# Side-chain swaps in a minibinder against an anaerobic ribonucleotide reductase activase

The target is the anaerobic ribonucleoside-triphosphate reductase activating protein from Gammaproteobacteria, or possibly one domain of it. Its binding site is a β-strand edge flanked by helices and loops, and the 77-residue binder lays its fourth strand along that edge.

Target sequence: MDSGVFFTQEAEDKIIADLNDTRIKRRGLSLSGGDPLHPANVPHILKLVKRVREECPGKDIWVWTGYTLDELDDAQREVTQYIDTLIDGKYEQDKRDLNLEWRGSSNQIIHRFTEL

Starting binder: MNISKENYELGVSIFPENGLLLLIDVPTDDGGYRFLIVKMPKASKKDIKKLRELLKIFGVSKKKIERIIKLVKEVLN

Modelled complex:
């Protein structure tokens, strides 16, 4: 049995507390690195994004994933219901473009769920 | 028991959670921050290169990037 724990409760509690710390103007949360939407991470990420929506009003949530939006299964898509922006797609060295905002390669797409 | 590390001046917290979990304040154009969460499985040379590229994408200065990398390496030693 694989025990791939993405976040401890200690780390989650700190993220929430820091987002709510009024001494520092933090607009929101950006999740990247080891893929947040990897199936082993999804239960933990879902819990986190729900908690941010419930306990951190006014904070937006951005997620970077190597999956494409069309590839997501039902559990992964549930996470997207609680975030504002998804940047999808794997970094591709042959499409590298340092002038891109928020992306490393031109195949990656920015999906905005909550903009007017 | 593993101990997290914080560098308040740099705006970085590091947790040893099956690899490294980094919590990084990334500046925005309006003088505020976004809170960036990065999980690094091993902090190999490849992982360090990926972290540099990621921080560049988020607009972190080269000087600050190298300070963050130094801190990551200190946690691993």
């Amino acid at each position: 049995m694989d025990s791939g724990v993405f976040f401890t409760q200690e780390a989650e509690d700190k993220i929430i507390a820091d987002l709510n710390d009024t001494r520092i103007k933090r607009r929101g949360l950006s999740l990247s690195g080891g893929d947040p939407l990897h199936p082993a991470n999804v239960p933990h990420i879902l819990k986190l994004v729900k908690r941010v929506r419930e306990e951190c009003p006014g904070k937006d949530i951005w997620v970077w994933t190597g999956y494409t939006l069309d590839e997501l299964d039902d559990a992964q898509r549930e996470v997207t219901q609680y975030i504002d922006t998804l940047i999808d797609g794997k970094y591709e060295q042959d499409k590298r473009d340092l002038n891109l905002e928020w992306r490393g390669s031109s195949n990656q797409i920015i999906h905005r769920f909550t903009e007017l | 028991m593993n101990i997290s590390k914080e560098n308040y001046e740099l705006g970085v917290s590091i947790f040893p959670e099956n690899g490294l979990l980094l919590l990084i304040d990334v500046p925005t154009d309006d003088g505020g921050y976004r809170f960036l969460i990065v999980k690094m499985p091993k902090a190999s040379k490849k992982d360090i290169k990926k972290l540099r590229e990621l921080l560049k994408i988020f607009g972190v200065s080269k000087k600050k990037i190298e300070r963050i990398i130094k801190l990551v390496k200190e946690v691993l030693n």

Everything said here about structures and binding comes from computational prediction, with nothing measured. All swaps are in the binder, and each mutant is compared with the template, meaning the best design so far.

## K39L

Binder K39, on strand 4, rests against target F6 and hydrogen-bonds to the backbone of target V5, F6 and G34. With leucine here, predicted affinity increases, and the mutant becomes the template.

L39 contacts target V5 and N41, keeps the backbone bond to G34 and adds one to S32. Binder N18 and P41 also gain contacts. Removing a charge from a fairly nonpolar spot plausibly lets this end of the strand settle.

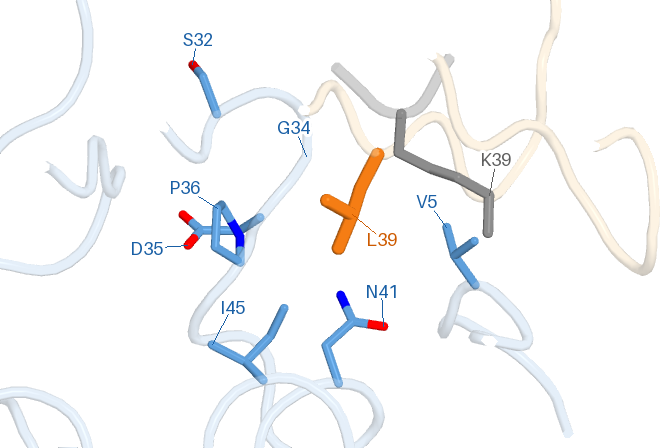
K39L near target V5, S32, G34 and N41, with the old side chain gray, the new one orange and target residues blue. Here and below, any dashes link polar atoms that lie close in one sampled model; only those that persist from model to model count as bonds in the text.

## I37Q

Binder I37, midway along strand 4, sits against target I15, L29 and L31. Glutamine is predicted to be damaging, so isoleucine stays.

Q37 keeps the backbone bonds and touches target F7 and L31, but loses I15 and L29. Binder L39 and P41 lose contacts too. A polar amide probably suits this hydrocarbon patch poorly, since it gives up water without finding new partners.

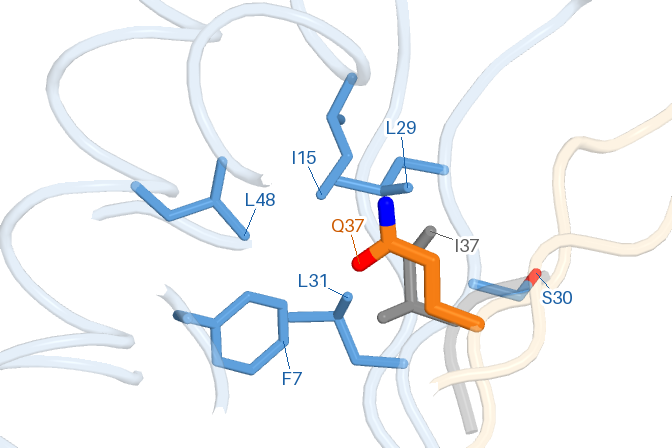
I37Q among target F7, I15, L29 and L31.

## M40Y

On strand 4, binder M40 only grazes target V5. The swap is predicted to be neutral and is not kept.

Y40 leans on target G33, while binder L39 trades target N41 for F7. These small shifts apparently bring no net benefit.

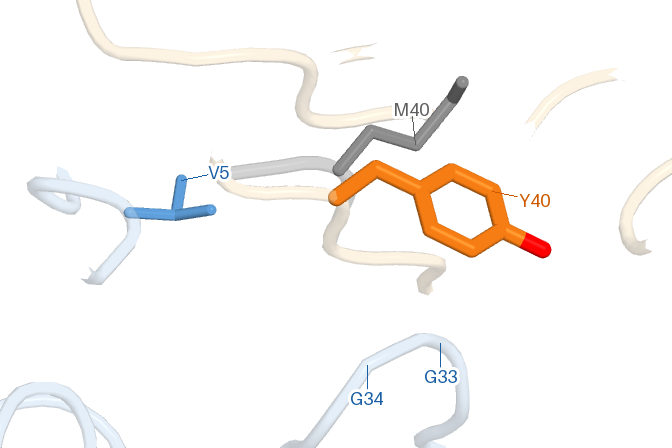
M40Y beside target V5, G33 and G34.

## F35I

Binder F35, also on strand 4, contacts target I15, D18, L19, R26 and L29. The predicted effect of isoleucine is positive, and it joins K39L in the template.

I35 retains target D18, L19 and R26 and the backbone bonds to G28 and S30, but no longer reaches I15 or L29. The contacts alone don't explain the gain; perhaps the ring is too bulky for comfortable strand pairing.

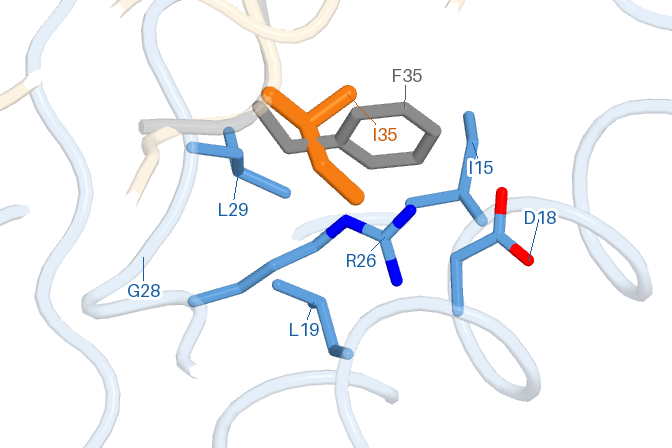
F35I amid target I15, D18, L19, R26 and L29.

## V38I

Binder V38, on strand 4, makes only glancing contact with target S32 and G33. Predicted affinity hardly moves with isoleucine, and the template keeps valine.

I38 is just as marginal, although some contacts of the binder's first helix rearrange. The extra carbon seems to find nothing to fill.

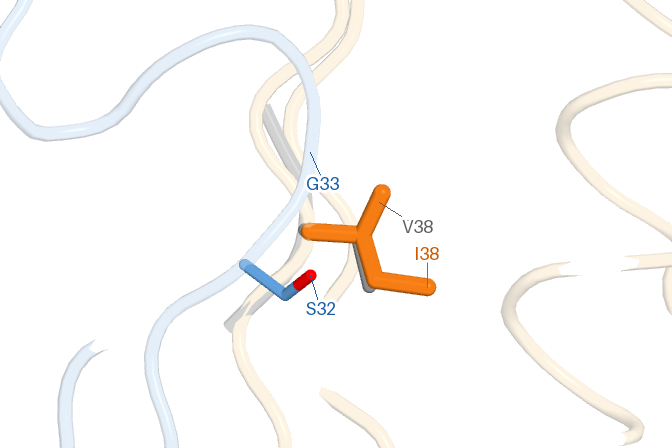
V38I next to target S32 and G33.

## L39F

In the current template, binder L39 lies against target F7 and N41. Phenylalanine is neither superior nor inferior by the score, so leucine remains.

The ring keeps both contacts and the backbone bonds, and adds target P36 and I45. There appears to be room for a larger residue, but no reward for using it.

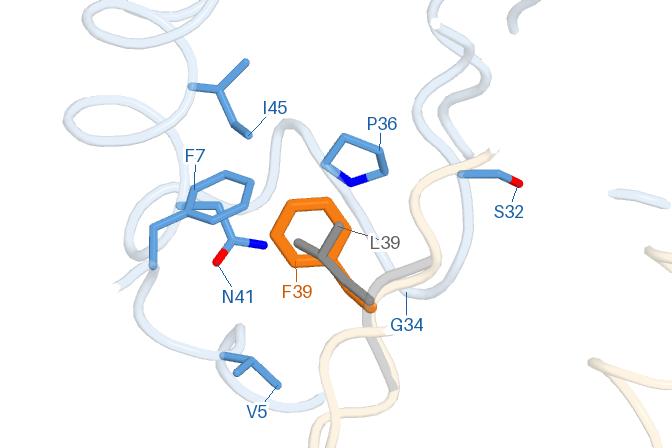
L39F with target F7, P36, N41 and I45.

## D30Y

Binder loop residue D30 forms salt bridges with target K25 and R27. Tyrosine is predicted to be tolerated, without a gain that would change the template.

Both bridges go, but Y30 lies along target R27, and the backbones of binder Y30 and G31 hydrogen-bond to that arginine. These contacts may offset the loss, and salt bridges exposed to water are often worth little anyway.

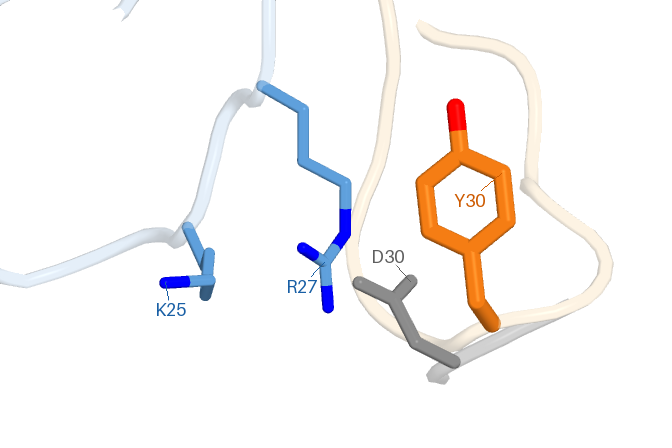
D30Y beside target K25 and R27.

## I37V + L39S

Binder I37 now touches target F7, I15, L29 and L31, while binder L39 touches target F7 and N41. Together the swaps are predicted to be neutral, and neither is carried forward.

V37 holds on to target F7 and L31. S39 meets target F6, and its backbone bonding moves to G33. Valine may suffice because it is still nonpolar. Tolerance of serine suggests that K39L owes more to losing lysine than to gaining leucine, though the paired swap clouds that reading.

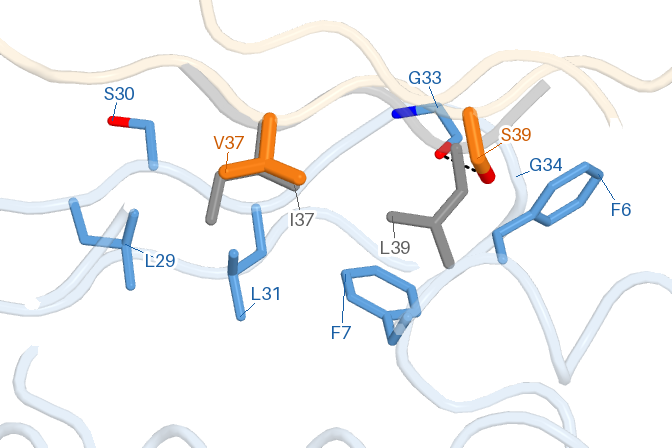
I37V + L39S near target F6, F7, L31 and G33.

## L54K

Binder L54, in helix 1, rests on target S32. Lysine leaves predicted affinity about the same, and the template stands.

K54 touches the same serine, probably because its long hydrocarbon stem can stand in for leucine.

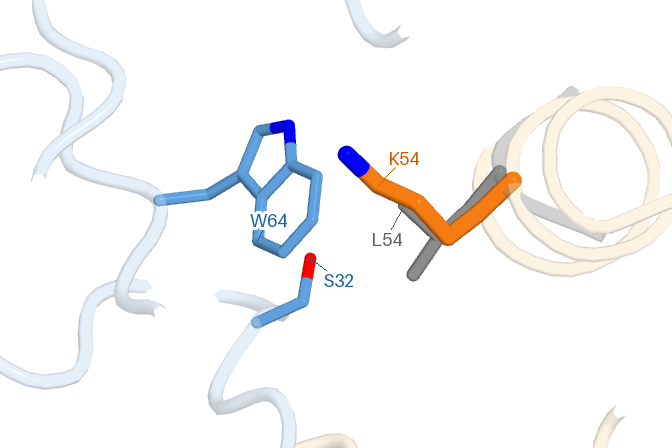
L54K near target S32 and W64.

## R34A

Binder R34, on strand 4, forms a salt bridge with target D60, hydrogen-bonds to S30 and the L29 backbone, and contacts G28 and W62. Cutting it back to alanine has no clear predicted effect, and arginine stays.

A34 merely brushes target R27 and G28. A new salt bridge between binder E53 and target R96 might compensate, or the arginine's network may barely repay the cost of ordering and desolvating it.

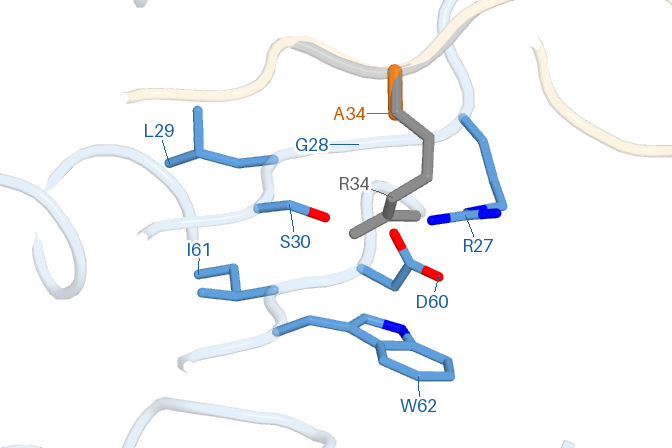
R34A with target G28, L29, S30, D60 and W62.

## I35L + L54A

Binder I35 contacts target D18, L19 and R26, and binder L54 contacts target S32. This mutant is about level with the template by the score and is not adopted.

L35 settles against target I15, L19 and L29, while A54 has no lasting contact. Both swaps could be neutral, or a gain at one could cancel a loss at the other.

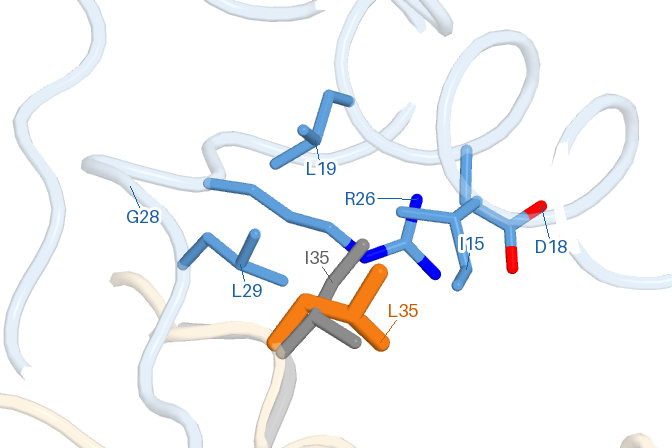
I35L among target I15, L19 and L29.

## N18H + I35T

Binder loop residue N18 skims target S3 through F6, and binder I35 sits against target D18, L19 and R26. The pair is predicted to be tolerated but no better, leaving the template unchanged.

H18 stays peripheral. T35 exchanges the isoleucine's packing partners for target L29 and keeps the backbone bonds to G28 and S30, which may be enough here.

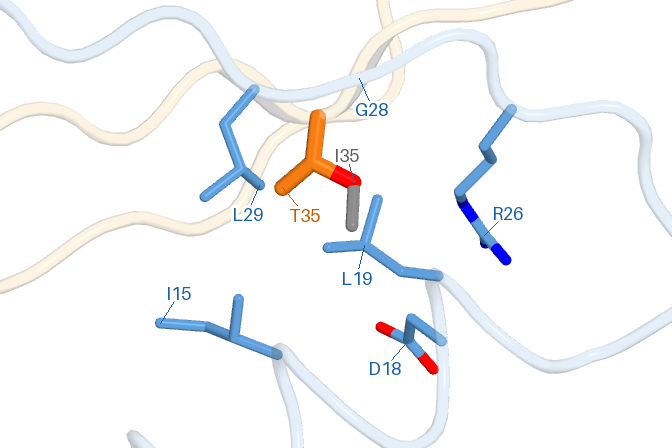
I35T near target D18, L19, R26 and L29.

## I35T

Here binder I35, with its contacts to target D18, L19 and R26, is swapped alone. The predicted effect is negligible, and isoleucine is retained.

T35 again touches target L29 with its backbone pairing intact. This suggests that histidine 18 masks no penalty in the previous mutant, and that position 35 does not require a large hydrophobe.

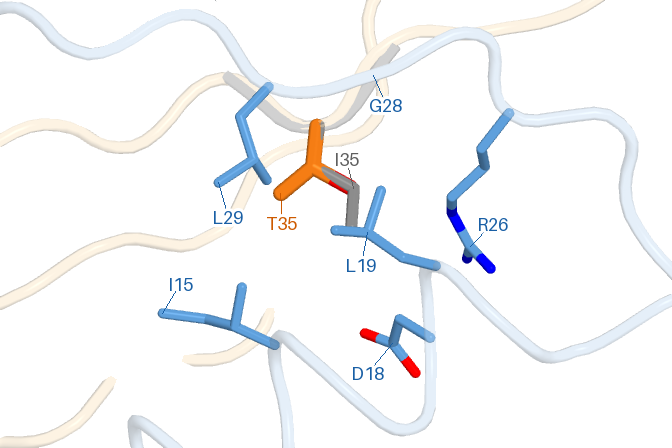
I35T with target L19, G28 and L29.

## G19L + L54Q

Binder G19, on strand 3, scarcely reaches target F6, while binder L54 lies on target S32. The combination is predicted to be deleterious and is dropped.

Binder L19 finds no stable partner. Q54 hydrogen-bonds to target S32 and touches W64, while binder F58 loses target S30. Since position 54 accepts lysine, and alanine in a pair, suspicion falls on losing glycine's backbone freedom. Neither swap is tested alone, however.

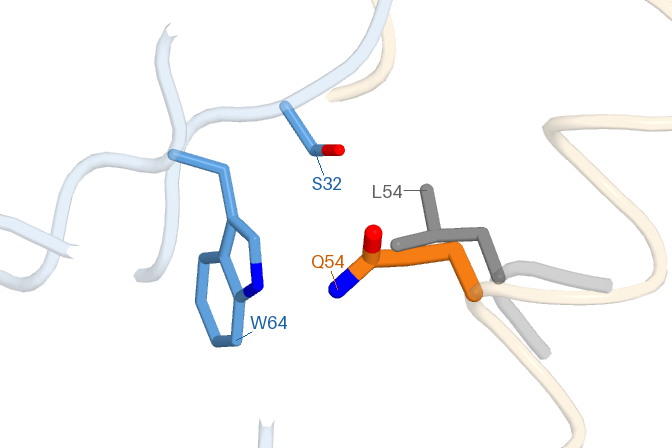
L54Q beside target S32 and W64.

## I35L + I57S

Binder I35 touches target D18, L19 and R26, and binder I57, in helix 1, leans on target W102. The mutant is superior by the score, and both swaps enter the template.

L35 contacts target I15, L19 and L29, while S57 only grazes G104. Target W102 now meets binder V38 and K50, so shrinking residue 57 may let the tryptophan find a better seat. The neutral I35L + L54A result fits that idea, but cannot establish which swap deserves the credit.

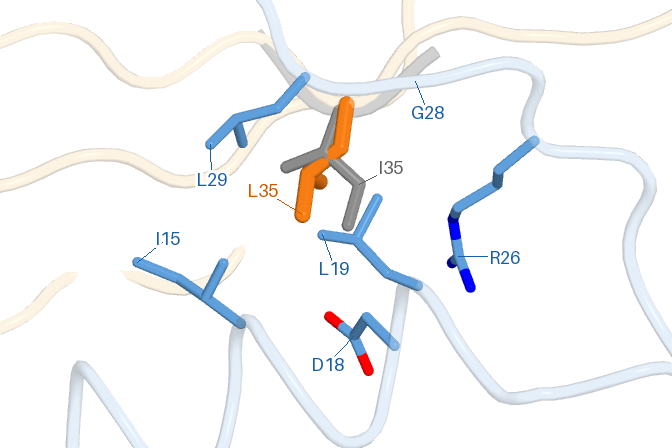
I35L surrounded by target I15, D18, L19, R26 and L29.

## L20Y

Binder L20, on strand 3, has only faint contact with target V5. Predicted affinity decreases with tyrosine, so the template keeps leucine.

Y20 makes no persistent target contact, and binder P41 regains target G34. The contacts don't explain the decline; the larger ring may disturb the binder's own packing.

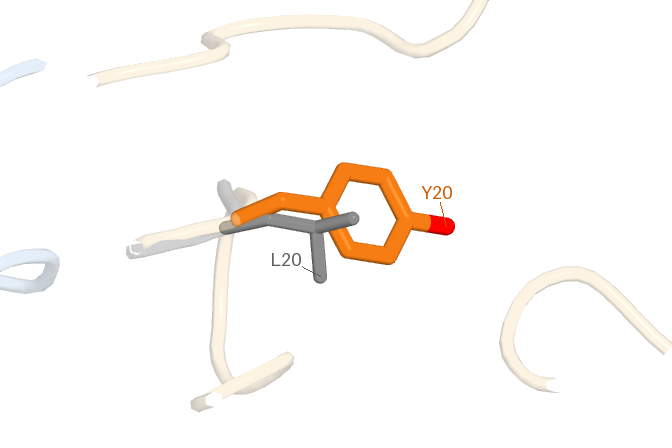
L20Y, with no target residue close enough to draw.

## K39L + F35L + I57S

The best design overall comes from the I35L + I57S mutant and differs from the start by these three swaps. It is far superior to the starting binder by the score, and its interface is predicted with confidence.

Final binder: MNISKENYELGVSIFPENGLLLLIDVPTDDGGYRLLIVLMPKASKKDIKKLRELLKSFGVSKKKIERIIKLVKEVLN

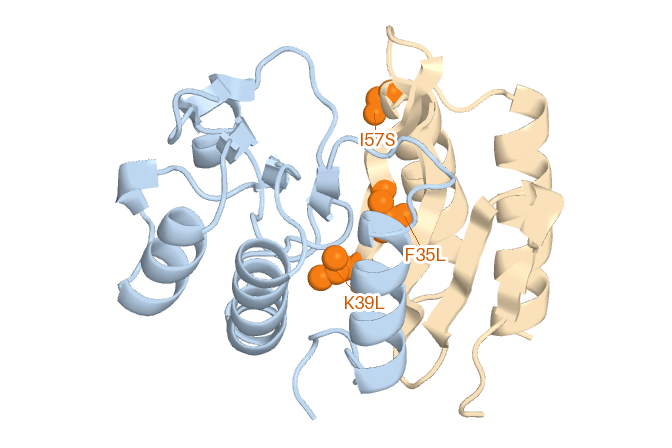
The final complex, with the target pale blue, the binder pale orange and side chains that differ from the start as orange spheres.

The predictions favor a binder strand, residues 33 to 39, whose backbone pairs with the target from K25 to G34. Binder position 37 does best with a nonpolar side chain facing target I15, L29 and L31. Position 35 prefers something smaller than phenylalanine, such as isoleucine, leucine or threonine. Position 39 prefers an uncharged residue, with no advantage in going larger than leucine.

Around that strand, binder F15, L21 and L23 cover the target's N-terminal loop and helix, and binder F58 meets target W64, though no swap tests them. With serine at binder position 57, favored together with L35, target W102 lies against binder V38, M40, D47, K50 and L54. The salt bridges of binder D30 or R34 appear individually replaceable.

The predictions argue against glutamine at binder position 37, lysine at 39, phenylalanine at 35, tyrosine at 20 and the G19L + L54Q pair. They favor side chains that fit comfortably along the paired strand over ones that simply add contacts.